# Reading the interface of a minibinder for an A/B barrel protein

The target, a stress-response A/B barrel domain-containing protein from Microbotryomycetes: MSTITHFVAFRYKATTSDAEQHLVGSSFLALQDQCEHPQRGGKYLTVTGGRNNSPEGFAKGFEHAWVVTFASEEDRAYYLDHDPAHLKFKELAGQHIEDLFVFDFEQGVF

The starting binder, a 66-residue helical design: NEEELAGTKAWIKFLERQIEKYERKYEEAKASGGSSAELNRIAKQLEQLRAQLAKDKRIYDELAAQ

Backbone model:
């Protein structure tokens, strides 16, 4: 069993309001409860995330970030390509983001 | 439904803008004498973005056919 970490960061359009950024941020967190596996019938991922508060200044304009954890590549594939809650979220995100950063890994695999 | 289709278009448009941005980066680097390594890195990013766009368009087409 290999756990997959899926890191995501957004930079928002200049026209995206603080309220819209908050809606995107909280909607991403809500995926933990909204995404359900079609065969097992239960929740299959975790989400943590928030606004950048690093004092070091290396965020490169990215304003929110999240970490999603999957138990398997199969669960990640379902999330990315089929999960209706995630697909709906992508449309919200697509309206508001200027750029995104995505980086996936397995713990300790370099 | 129409809301899902409209929302899918927003993500597709985002990907298209990302591709255009990296196409501009490639041309700017080429015009300023960028190294082969730099040009190859940008070209590889473009290849990945185009593959992702094609995949997401297929997902959109599948939703529209339901």
């Amino acid at each position: 069993m290999s756990t997959i970490t899926h890191f995501v960061a957004f930079r928002y359009k200049a026209t995206t309001s603080d309220a819209e950024q908050h809606l995107v941020g909280s909607s991403f967190l809500a995926l933990q409860d909204q995404c359900e596996h079609p065969q097992r019938g239960g929740k299959y991922l975790t989400v943590t995330g928030g606004r950048n508060n690093s004092p070091e200044g290396f965020a490169k304009g990215f304003e929110h970030a999240w970490v999603v954890t999957f138990a398997s590549e199969e669960d990640r594939a379902y999330y990315l390509d089929h999960d209706p809650a995630h697909l709906k979220f992508k449309e919200l995100a697509g309206q508001h983001i200027e750029d995104l950063f995505v980086f996936d890994f397995e713990q300790g695999v370099f | 439904n129409e809301e899902e289709l409209a929302g899918t278009k927003a993500w597709i448009k985002f990907l298209e803008r990302q591709i255009e941005k990296y196409e501009r980066k490639y041309e700017e680097a080429k015009a300023s004498g960028g190294s082969s390594a730099e040009l190859n890195r940008i070209a590889k990013q473009l290849e990945q973005l185009r593959a992702q766009l094609a995949k997401d368009k297929r997902i959109y087409d599948e939703l529209a056919a339901q």

The target site runs from Asp81 to Gly94 along a largely helical stretch, then through Ile97 to a strand carrying Glu98, Asp99 and Leu100, with Arg11 and Lys13 nearby. Those last two, and all residues numbered above 80, belong to the target; all others named belong to the binder.

Initially, Trp11 and Phe14 on the binder's first helix both rest on Leu100, while Gln18 and Lys21 meet Asp99. The second helix contributes Lys55, Asp56 and Ile59.

Every structure and effect here is computed, with none measured. Each mutant is built on and compared with the reference, the best design so far.

## 1. Positions 18 and 55

Is the Gln18Ile, Lys55Glu mutant a stronger binder? No, it is predicted to be much weaker.

Ile18 lies against Asp99 but cannot make glutamine's hydrogen bond. Lys55 forms a salt bridge with Asp81, whereas Glu55 puts two negative charges together. Repulsion is a plausible cause, though the pairing prevents assigning blame. The starting design remains the reference.

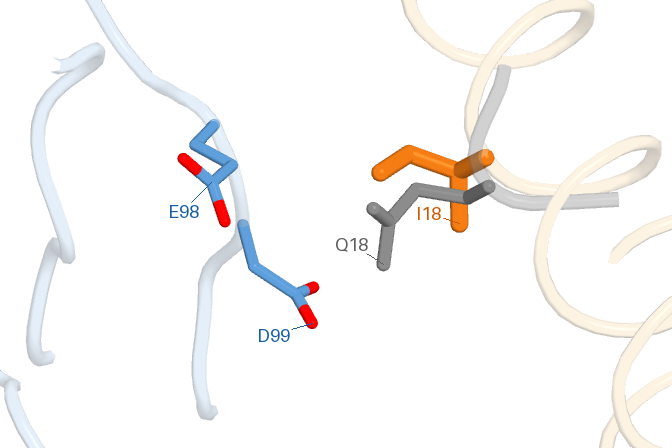
Gln18Ile near target Glu98 and Asp99, with the old side chain gray, the new one orange and target residues blue. Here and below, any dashes link polar atoms that lie close in one sampled model; the text counts only contacts that most of the models share.

## 2. Positions 11 and 14

Do Trp11Arg and Phe14Gly make the association less stable? Yes, far less stable in the prediction.

The reference's Trp11 covers Lys90 and Leu100, and Phe14 covers Ile97, Asp99 and Leu100. The mutant has no reliable pose, so its contacts cannot be read. Removing both rings probably strips away the main nonpolar surface, and glycine may also loosen the helix.

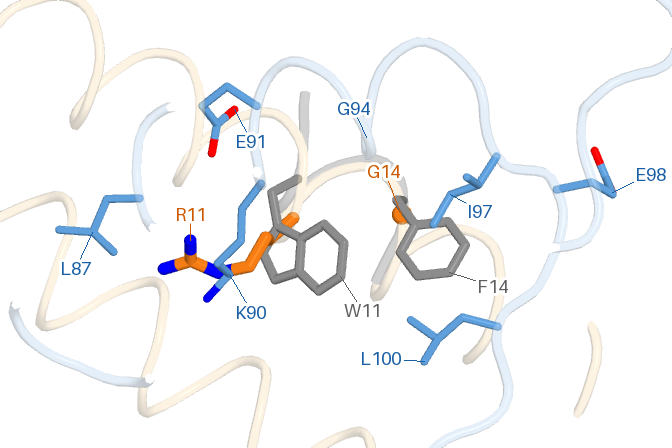
Trp11Arg and Phe14Gly laid onto the earlier pose, near target Lys90, Ile97 and Leu100.

## 3. Positions 14 and 56

Would the Phe14Tyr, Asp56Ala mutant be preferred for engaging the target? No, the reference is expected to bind better.

Tyr14 keeps the ring's contacts and adds a hydrogen bond to the Leu100 backbone. Ala56 gives up the salt bridge with Lys90. The new bond may not repay that loss, or the hydroxyl may itself be costly to bury.

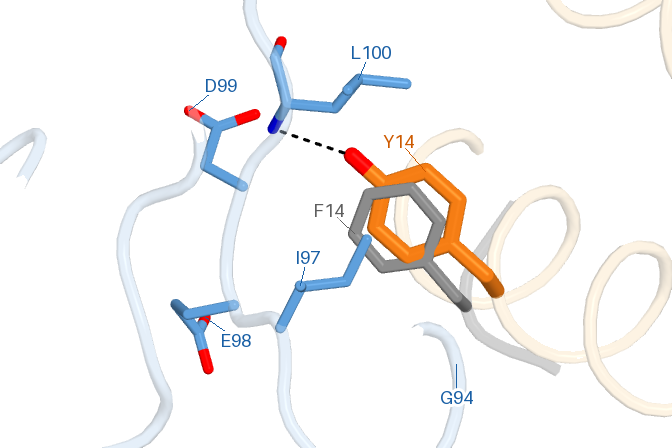
Phe14Tyr beside target Ile97, Asp99 and Leu100.

## 4. Positions 4 and 56

Which direction does binding move with Glu4Lys and Asp56Gly? Sharply downward, the model predicts.

Glu4 has no consistent contact in the reference, while Lys4 reaches Pro84 and Leu87. Gly56, however, loses the bridge to Lys90 and is a poor helix former, which could outweigh the added packing.

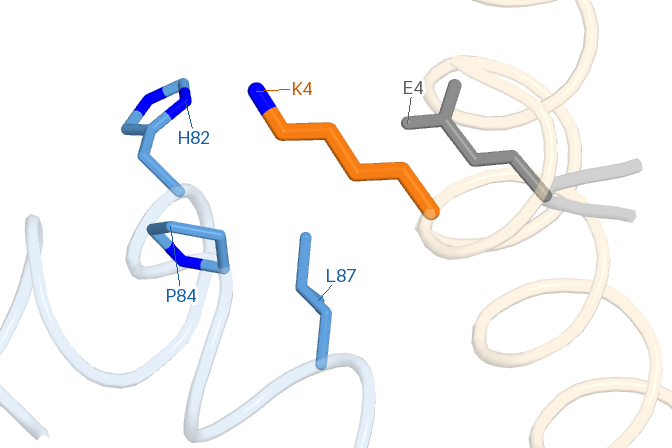
Glu4Lys near target Pro84 and Leu87, with the old binder laid onto the new pose.

## 5. Positions 11 and 59

Does Trp11Tyr with Ile59Arg give a stronger binder? No, a far weaker one is predicted.

The smaller Tyr11 retains Lys90 but no longer reaches Leu100. Ile59 sits against Asp81 and Leu87, which Arg59 only grazes, forming no salt bridge despite its charge. Both substitutions thin the packing, so either could be responsible.

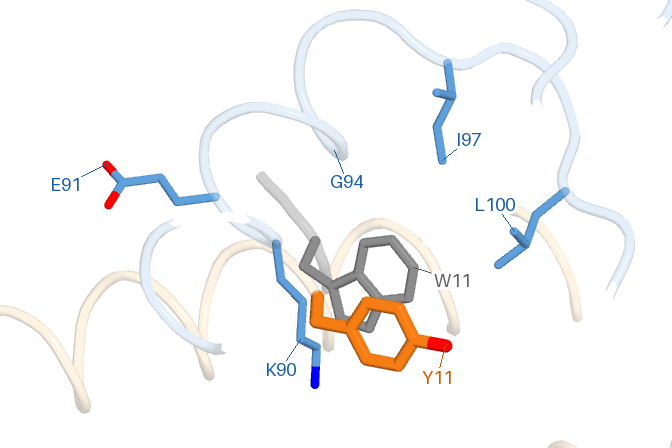
Trp11Tyr near target Lys90, Ile97 and Leu100.

## 6. Positions 11 and 14

Do Trp11Ile and Phe14Tyr destabilize the association? Yes, its computed stability falls steeply.

Ile11 touches Lys90 but misses Leu100. Tyr14 hydrogen-bonds to Asp99 and the Leu100 backbone, yet leaves Ile97. Together with mutant 5, this suggests that tryptophan's breadth matters and that extra polar bonds are poor compensation.

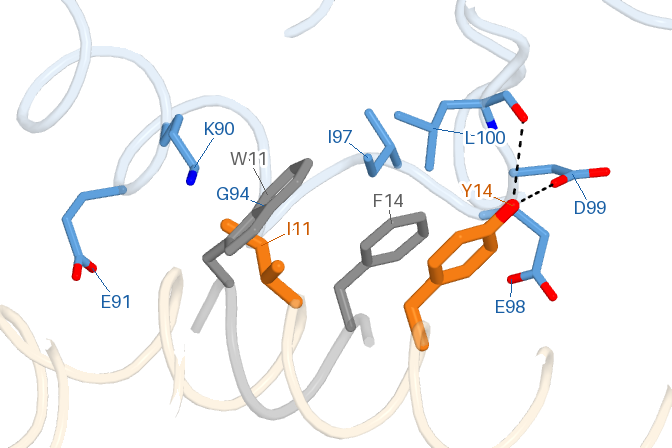
Trp11Ile and Phe14Tyr near target Lys90, Ile97, Asp99 and Leu100.

## 7. Positions 7 and 8

Would the Gly7Ile, Thr8Leu mutant be favored over the reference? No, the reference is predicted to bind far better.

Neither original residue holds a steady contact, and the model cannot place the mutant with confidence. The added bulk may keep the first helix from approaching the target, but no contacts are available to confirm this.

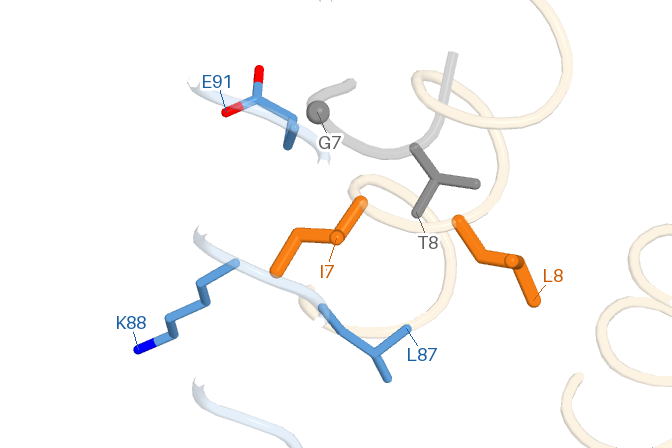
Gly7Ile and Thr8Leu near target Leu87, Lys88 and Glu91.

## 8. Position 8

Which way does binding move with Thr8Val? Upward, according to the prediction.

Valine replaces threonine's hydroxyl with a methyl at nearly the same size, and this previously unengaged position now packs against Leu87. The nonpolar match probably explains the gain. Glu3 also gains a salt bridge with Lys88 and Glu4 settles on Pro84, while Ala10 loses its backbone hydrogen bond to Glu91 and its contacts with Gly94 and Gln95. Asp56 no longer holds Lys90 steadily. This mutant becomes the reference.

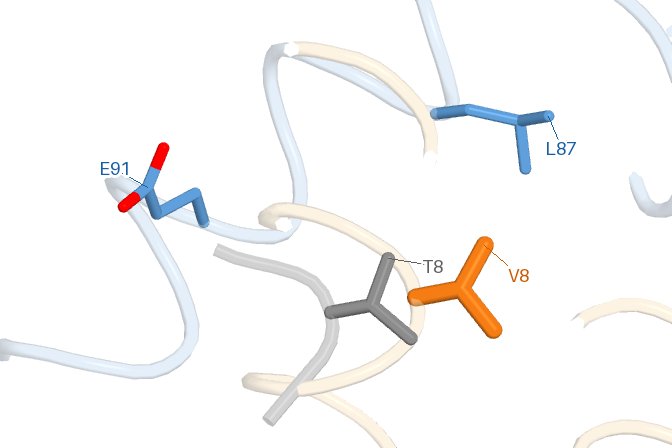
Thr8Val beside target Leu87 and Glu91.

## 9. Position 4

Is the Glu4Arg mutant a stronger binder? No, its predicted binding is much weaker.

In the new reference, Glu4 lies across Pro84, Leu87 and Lys88. Arg4 abandons them for a salt bridge with Glu91, and Arg17 loses a hydrogen bond to the Gly94 backbone. This lone substitution suggests that a new charge pair can cost more in packing than it returns.

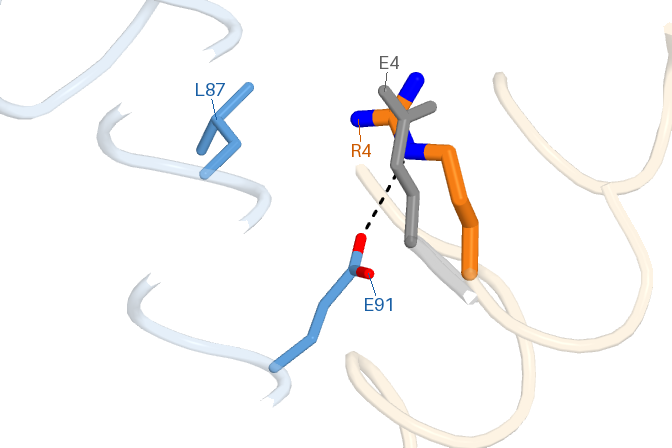
Glu4Arg near target Leu87 and Glu91, with the old binder laid onto the new pose.

## 10. Positions 3 and 10

Do Glu3Ile and Ala10Leu make the complex less stable? Yes, considerably so in the model.

Ile3 still touches Lys88 but cannot pair with its charge. Leu10 rests on Glu91 as alanine does, while Trp11 and Arg17 both lose Gly94. The missing salt bridge, a helix nudged outward by leucine, or both may account for the drop.

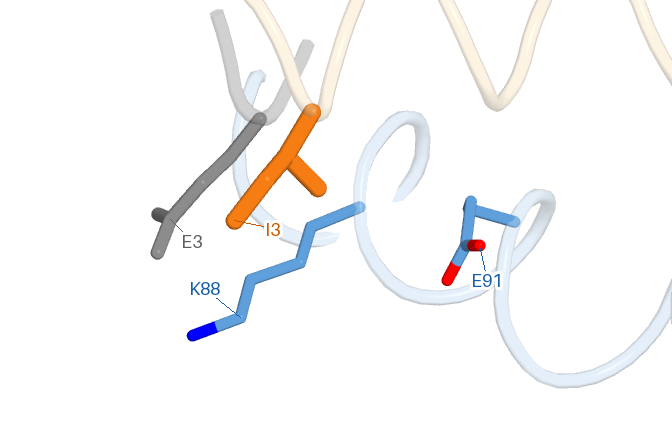
Glu3Ile near target Lys88 and Glu91.

## 11. Positions 21 and 59

Would Lys21Gln with Ile59Tyr be preferred for engaging the target? No, the prediction strongly favors the reference.

Gln21 escapes lysine's like-charge encounter with target Arg11 but forfeits the salt bridge to Asp99. Tyr59 contacts Leu87 in place of Asp81. The pose shifts, pulling Glu3 off Lys88 and Glu4 off Pro84, so the damage may extend well beyond the substituted positions.

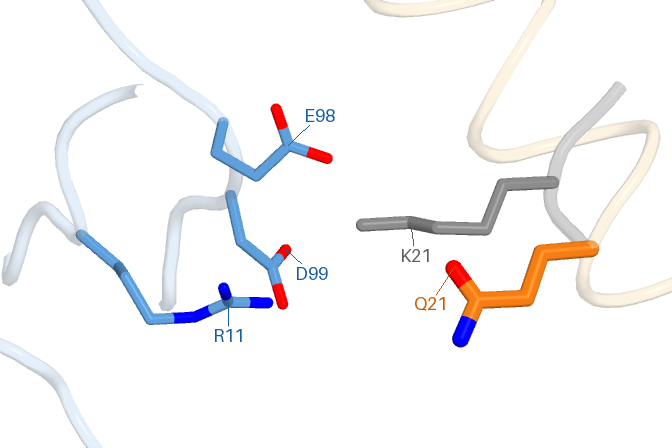
Lys21Gln near target Arg11, Glu98 and Asp99.

## 12. Positions 10 and 59

Where does binding go with Ala10Lys and Ile59Lys? Far downward, by the model's estimate.

Lys10 moves from Glu91 to Gln95, and Lys59 exchanges packing on Asp81 for a hydrogen bond to its backbone. Neither lysine finds a salt bridge. Val8 loses Leu87 and Glu4 loses Pro84, which suggests the first helix is seated less well.

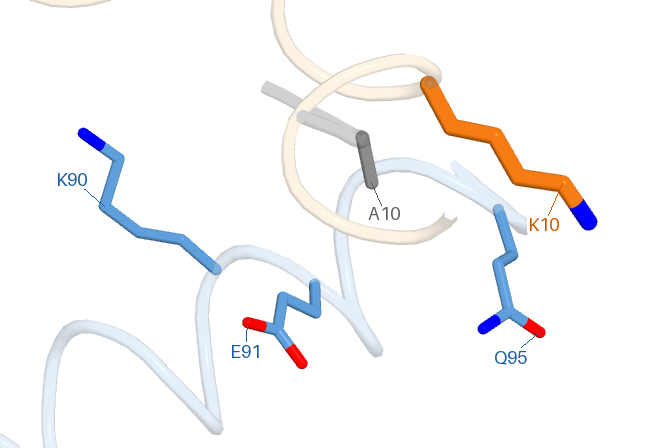
Ala10Lys near target Lys90, Glu91 and Gln95.

## 13. Positions 14 and 21

Is the Phe14Leu, Lys21Glu mutant a stronger binder? No, it is predicted to be weaker.

Leu14 keeps Ile97 but falls short of Leu100. Glu21 loses the Asp99 bridge without pairing with target Arg11. The pose shifts, separating Glu3 from Lys88 and bringing Glu4 near the similarly charged Glu91. Either substitution could start this rearrangement.

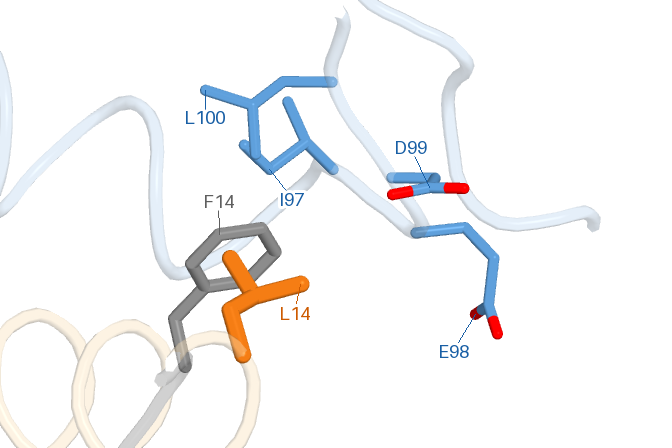
Phe14Leu beside target Ile97, Asp99 and Leu100.

## 14. Position 4

Does Glu4Trp make the association less stable? Yes, predicted stability declines.

Trp4 packs against and hydrogen-bonds to Glu91, leaving Pro84, Leu87 and Lys88. Glu3 loses Lys88 and Val8 loses Leu87, although Asp56 regains Lys90. As with arginine, a larger residue turning toward Glu91 appears to unsettle this end of the helix.

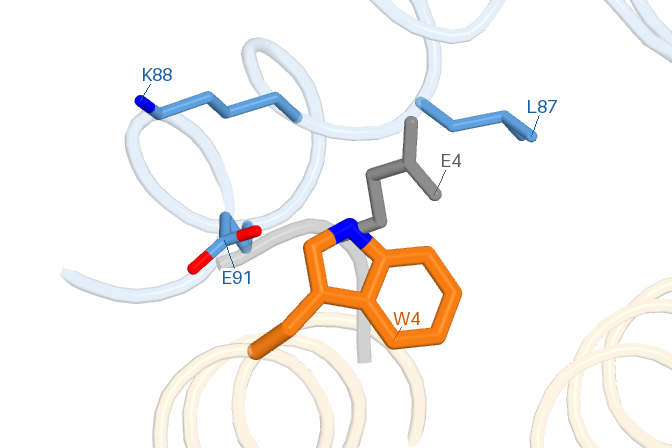
Glu4Trp near target Leu87, Lys88 and Glu91, with the old binder laid onto the new pose.

## 15. Positions 56 and 64

Would the Asp56Glu, Ala64Leu mutant be preferred over the reference? Yes, it is expected to bind better.

Glutamate, one carbon longer, forms the Lys90 salt bridge that Asp56 lacks in the reference. Lys21 also gains a hydrogen bond to the Glu98 backbone. Position 64 has no steady target contact as either residue. Extra reach at 56 is the natural explanation, but an indirect contribution from Leu64 cannot be excluded. Both substitutions are carried forward.

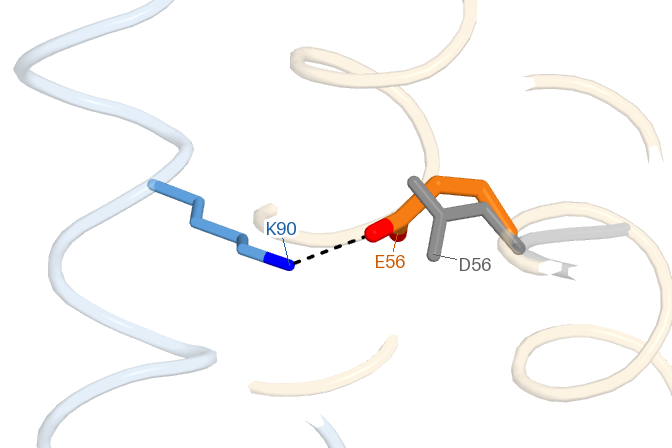
Asp56Glu beside target Lys90.

## 16. Positions 3 and 14

Which direction does binding take with Glu3Val and Phe14Tyr? Steeply downward in the prediction.

Val3 touches Lys88 without the salt bridge. Tyr14 retains Ile97 and Leu100 and again bonds to the Leu100 backbone, while Gln18 swaps Asp99 for the Glu98 backbone. The echo of mutant 10 points toward the lost charge at 3, although Tyr14 has also appeared only in losing pairs.

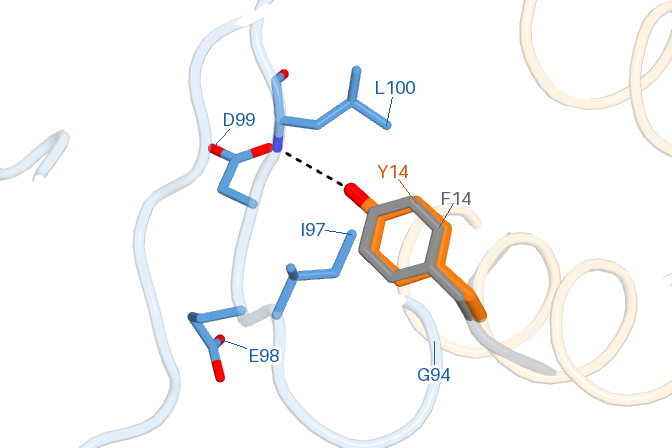
Phe14Tyr near target Ile97, Glu98, Asp99 and Leu100.

## 17. Positions 6 and 18

Is the Ala6Arg, Gln18Leu mutant a stronger binder? Yes, it is predicted to be stronger.

Ala6 only brushes Glu91, whereas Arg6 lies along it and forms a salt bridge. Unlike Arg4, it seems able to do so without sacrificing packing. Leu18 trades the hydrogen bond with Asp99 for packing, and Lys21 switches from the Glu98 backbone to a salt bridge with Asp99.

The credit cannot be divided, but glutamine's bond is dispensable here, which casts further suspicion on Lys55Glu in mutant 1. Both substitutions join the reference.

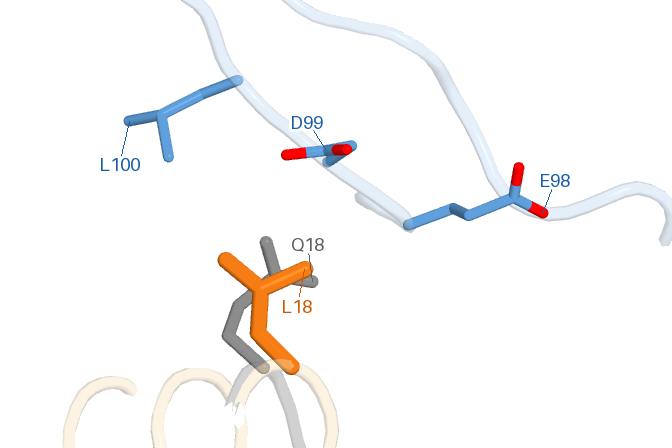
Gln18Leu beside target Glu98, Asp99 and Leu100.

## 18. Positions 10 and 28

Do Ala10Glu and Glu28Gln make the association less stable? No, computed stability is about the same.

Glu10 keeps alanine's contact with Glu91 and adds Gly94 and Gln95. Position 28 has no lasting target contact before or after. The wider contact brings no evident benefit, perhaps because it sets one acid beside another. The reference is unchanged.

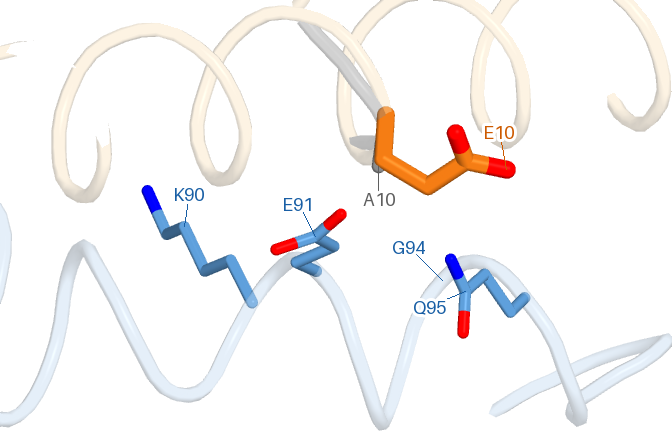
Ala10Glu near target Glu91, Gly94 and Gln95.

## 19. Positions 4 and 17

Would the Glu4His, Arg17Lys mutant be favored for engaging the target? No, the reference is predicted to bind much better.

His4 keeps Pro84 but loses Leu87 and Lys88, and Val8 also leaves Leu87. Arg17, although close to the positive target Lys13, hydrogen-bonds to the backbones of Gly94 and Ile97. Lys17 lacks arginine's forked, multi-donor tip and holds neither. Both losses plausibly contribute.

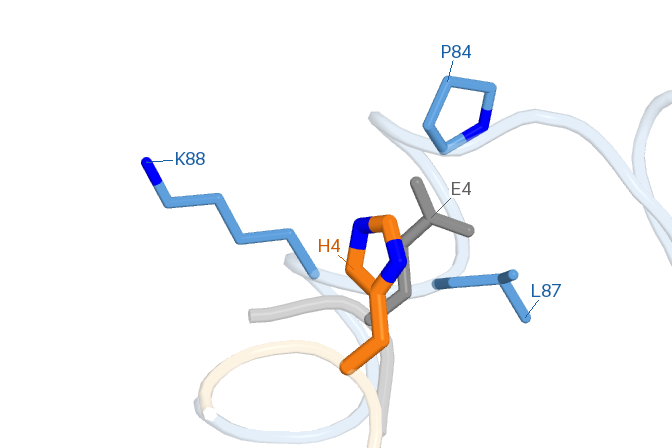
Glu4His near target Pro84, Leu87 and Lys88.

## What this target wants from a binder

The best design is mutant 17, which carries Ala6Arg, Thr8Val, Gln18Leu, Asp56Glu and Ala64Leu. Its interface is modelled with confidence, and it is predicted to bind far better than the starting design.

Its sequence: NEEELRGVKAWIKFLERLIEKYERKYEEAKASGGSSAELNRIAKQLEQLRAQLAKEKRIYDELLAQ

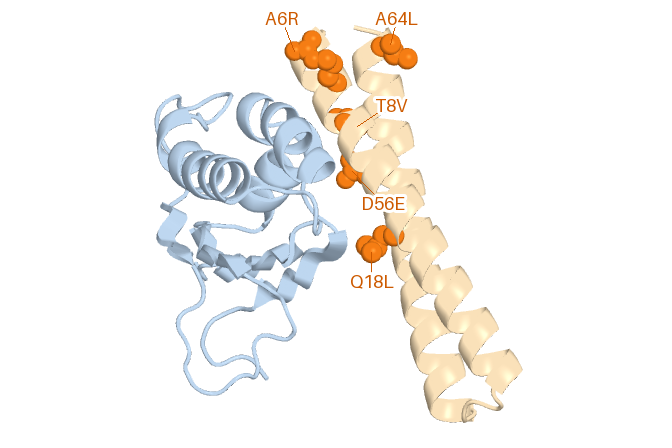
The final complex, with the target pale blue, the binder pale orange and side chains that differ from the start as orange spheres.

The predictions favor an aromatic center, with Trp11 spanning Lys90, Ala93, Gly94, Ile97 and Leu100, and Phe14 beside it. A small nonpolar Val8 suits Leu87, Glu4 fits across Pro84, Leu87 and Lys88, and Ile59 rests on Asp81. Arg17 holds the target backbone, while Leu18 and Tyr22 meet Asp99 through packing and a hydrogen bond, respectively.

Around this center they favor complementary charges: Glu3 with Lys88, Arg6 with Glu91, Lys21 with Asp99, Lys55 with Asp81 and Glu56 with Lys90.

They disfavor larger residues at 4 that turn toward Glu91. On the less certain evidence of paired substitutions, they also argue against shrinking the rings at 11 and 14, crowding 7 and 8, replacing Arg17 or Ile59, and removing or reversing the paired charges. In these models, an added hydrogen bond or salt bridge is a poor bargain when it displaces established packing.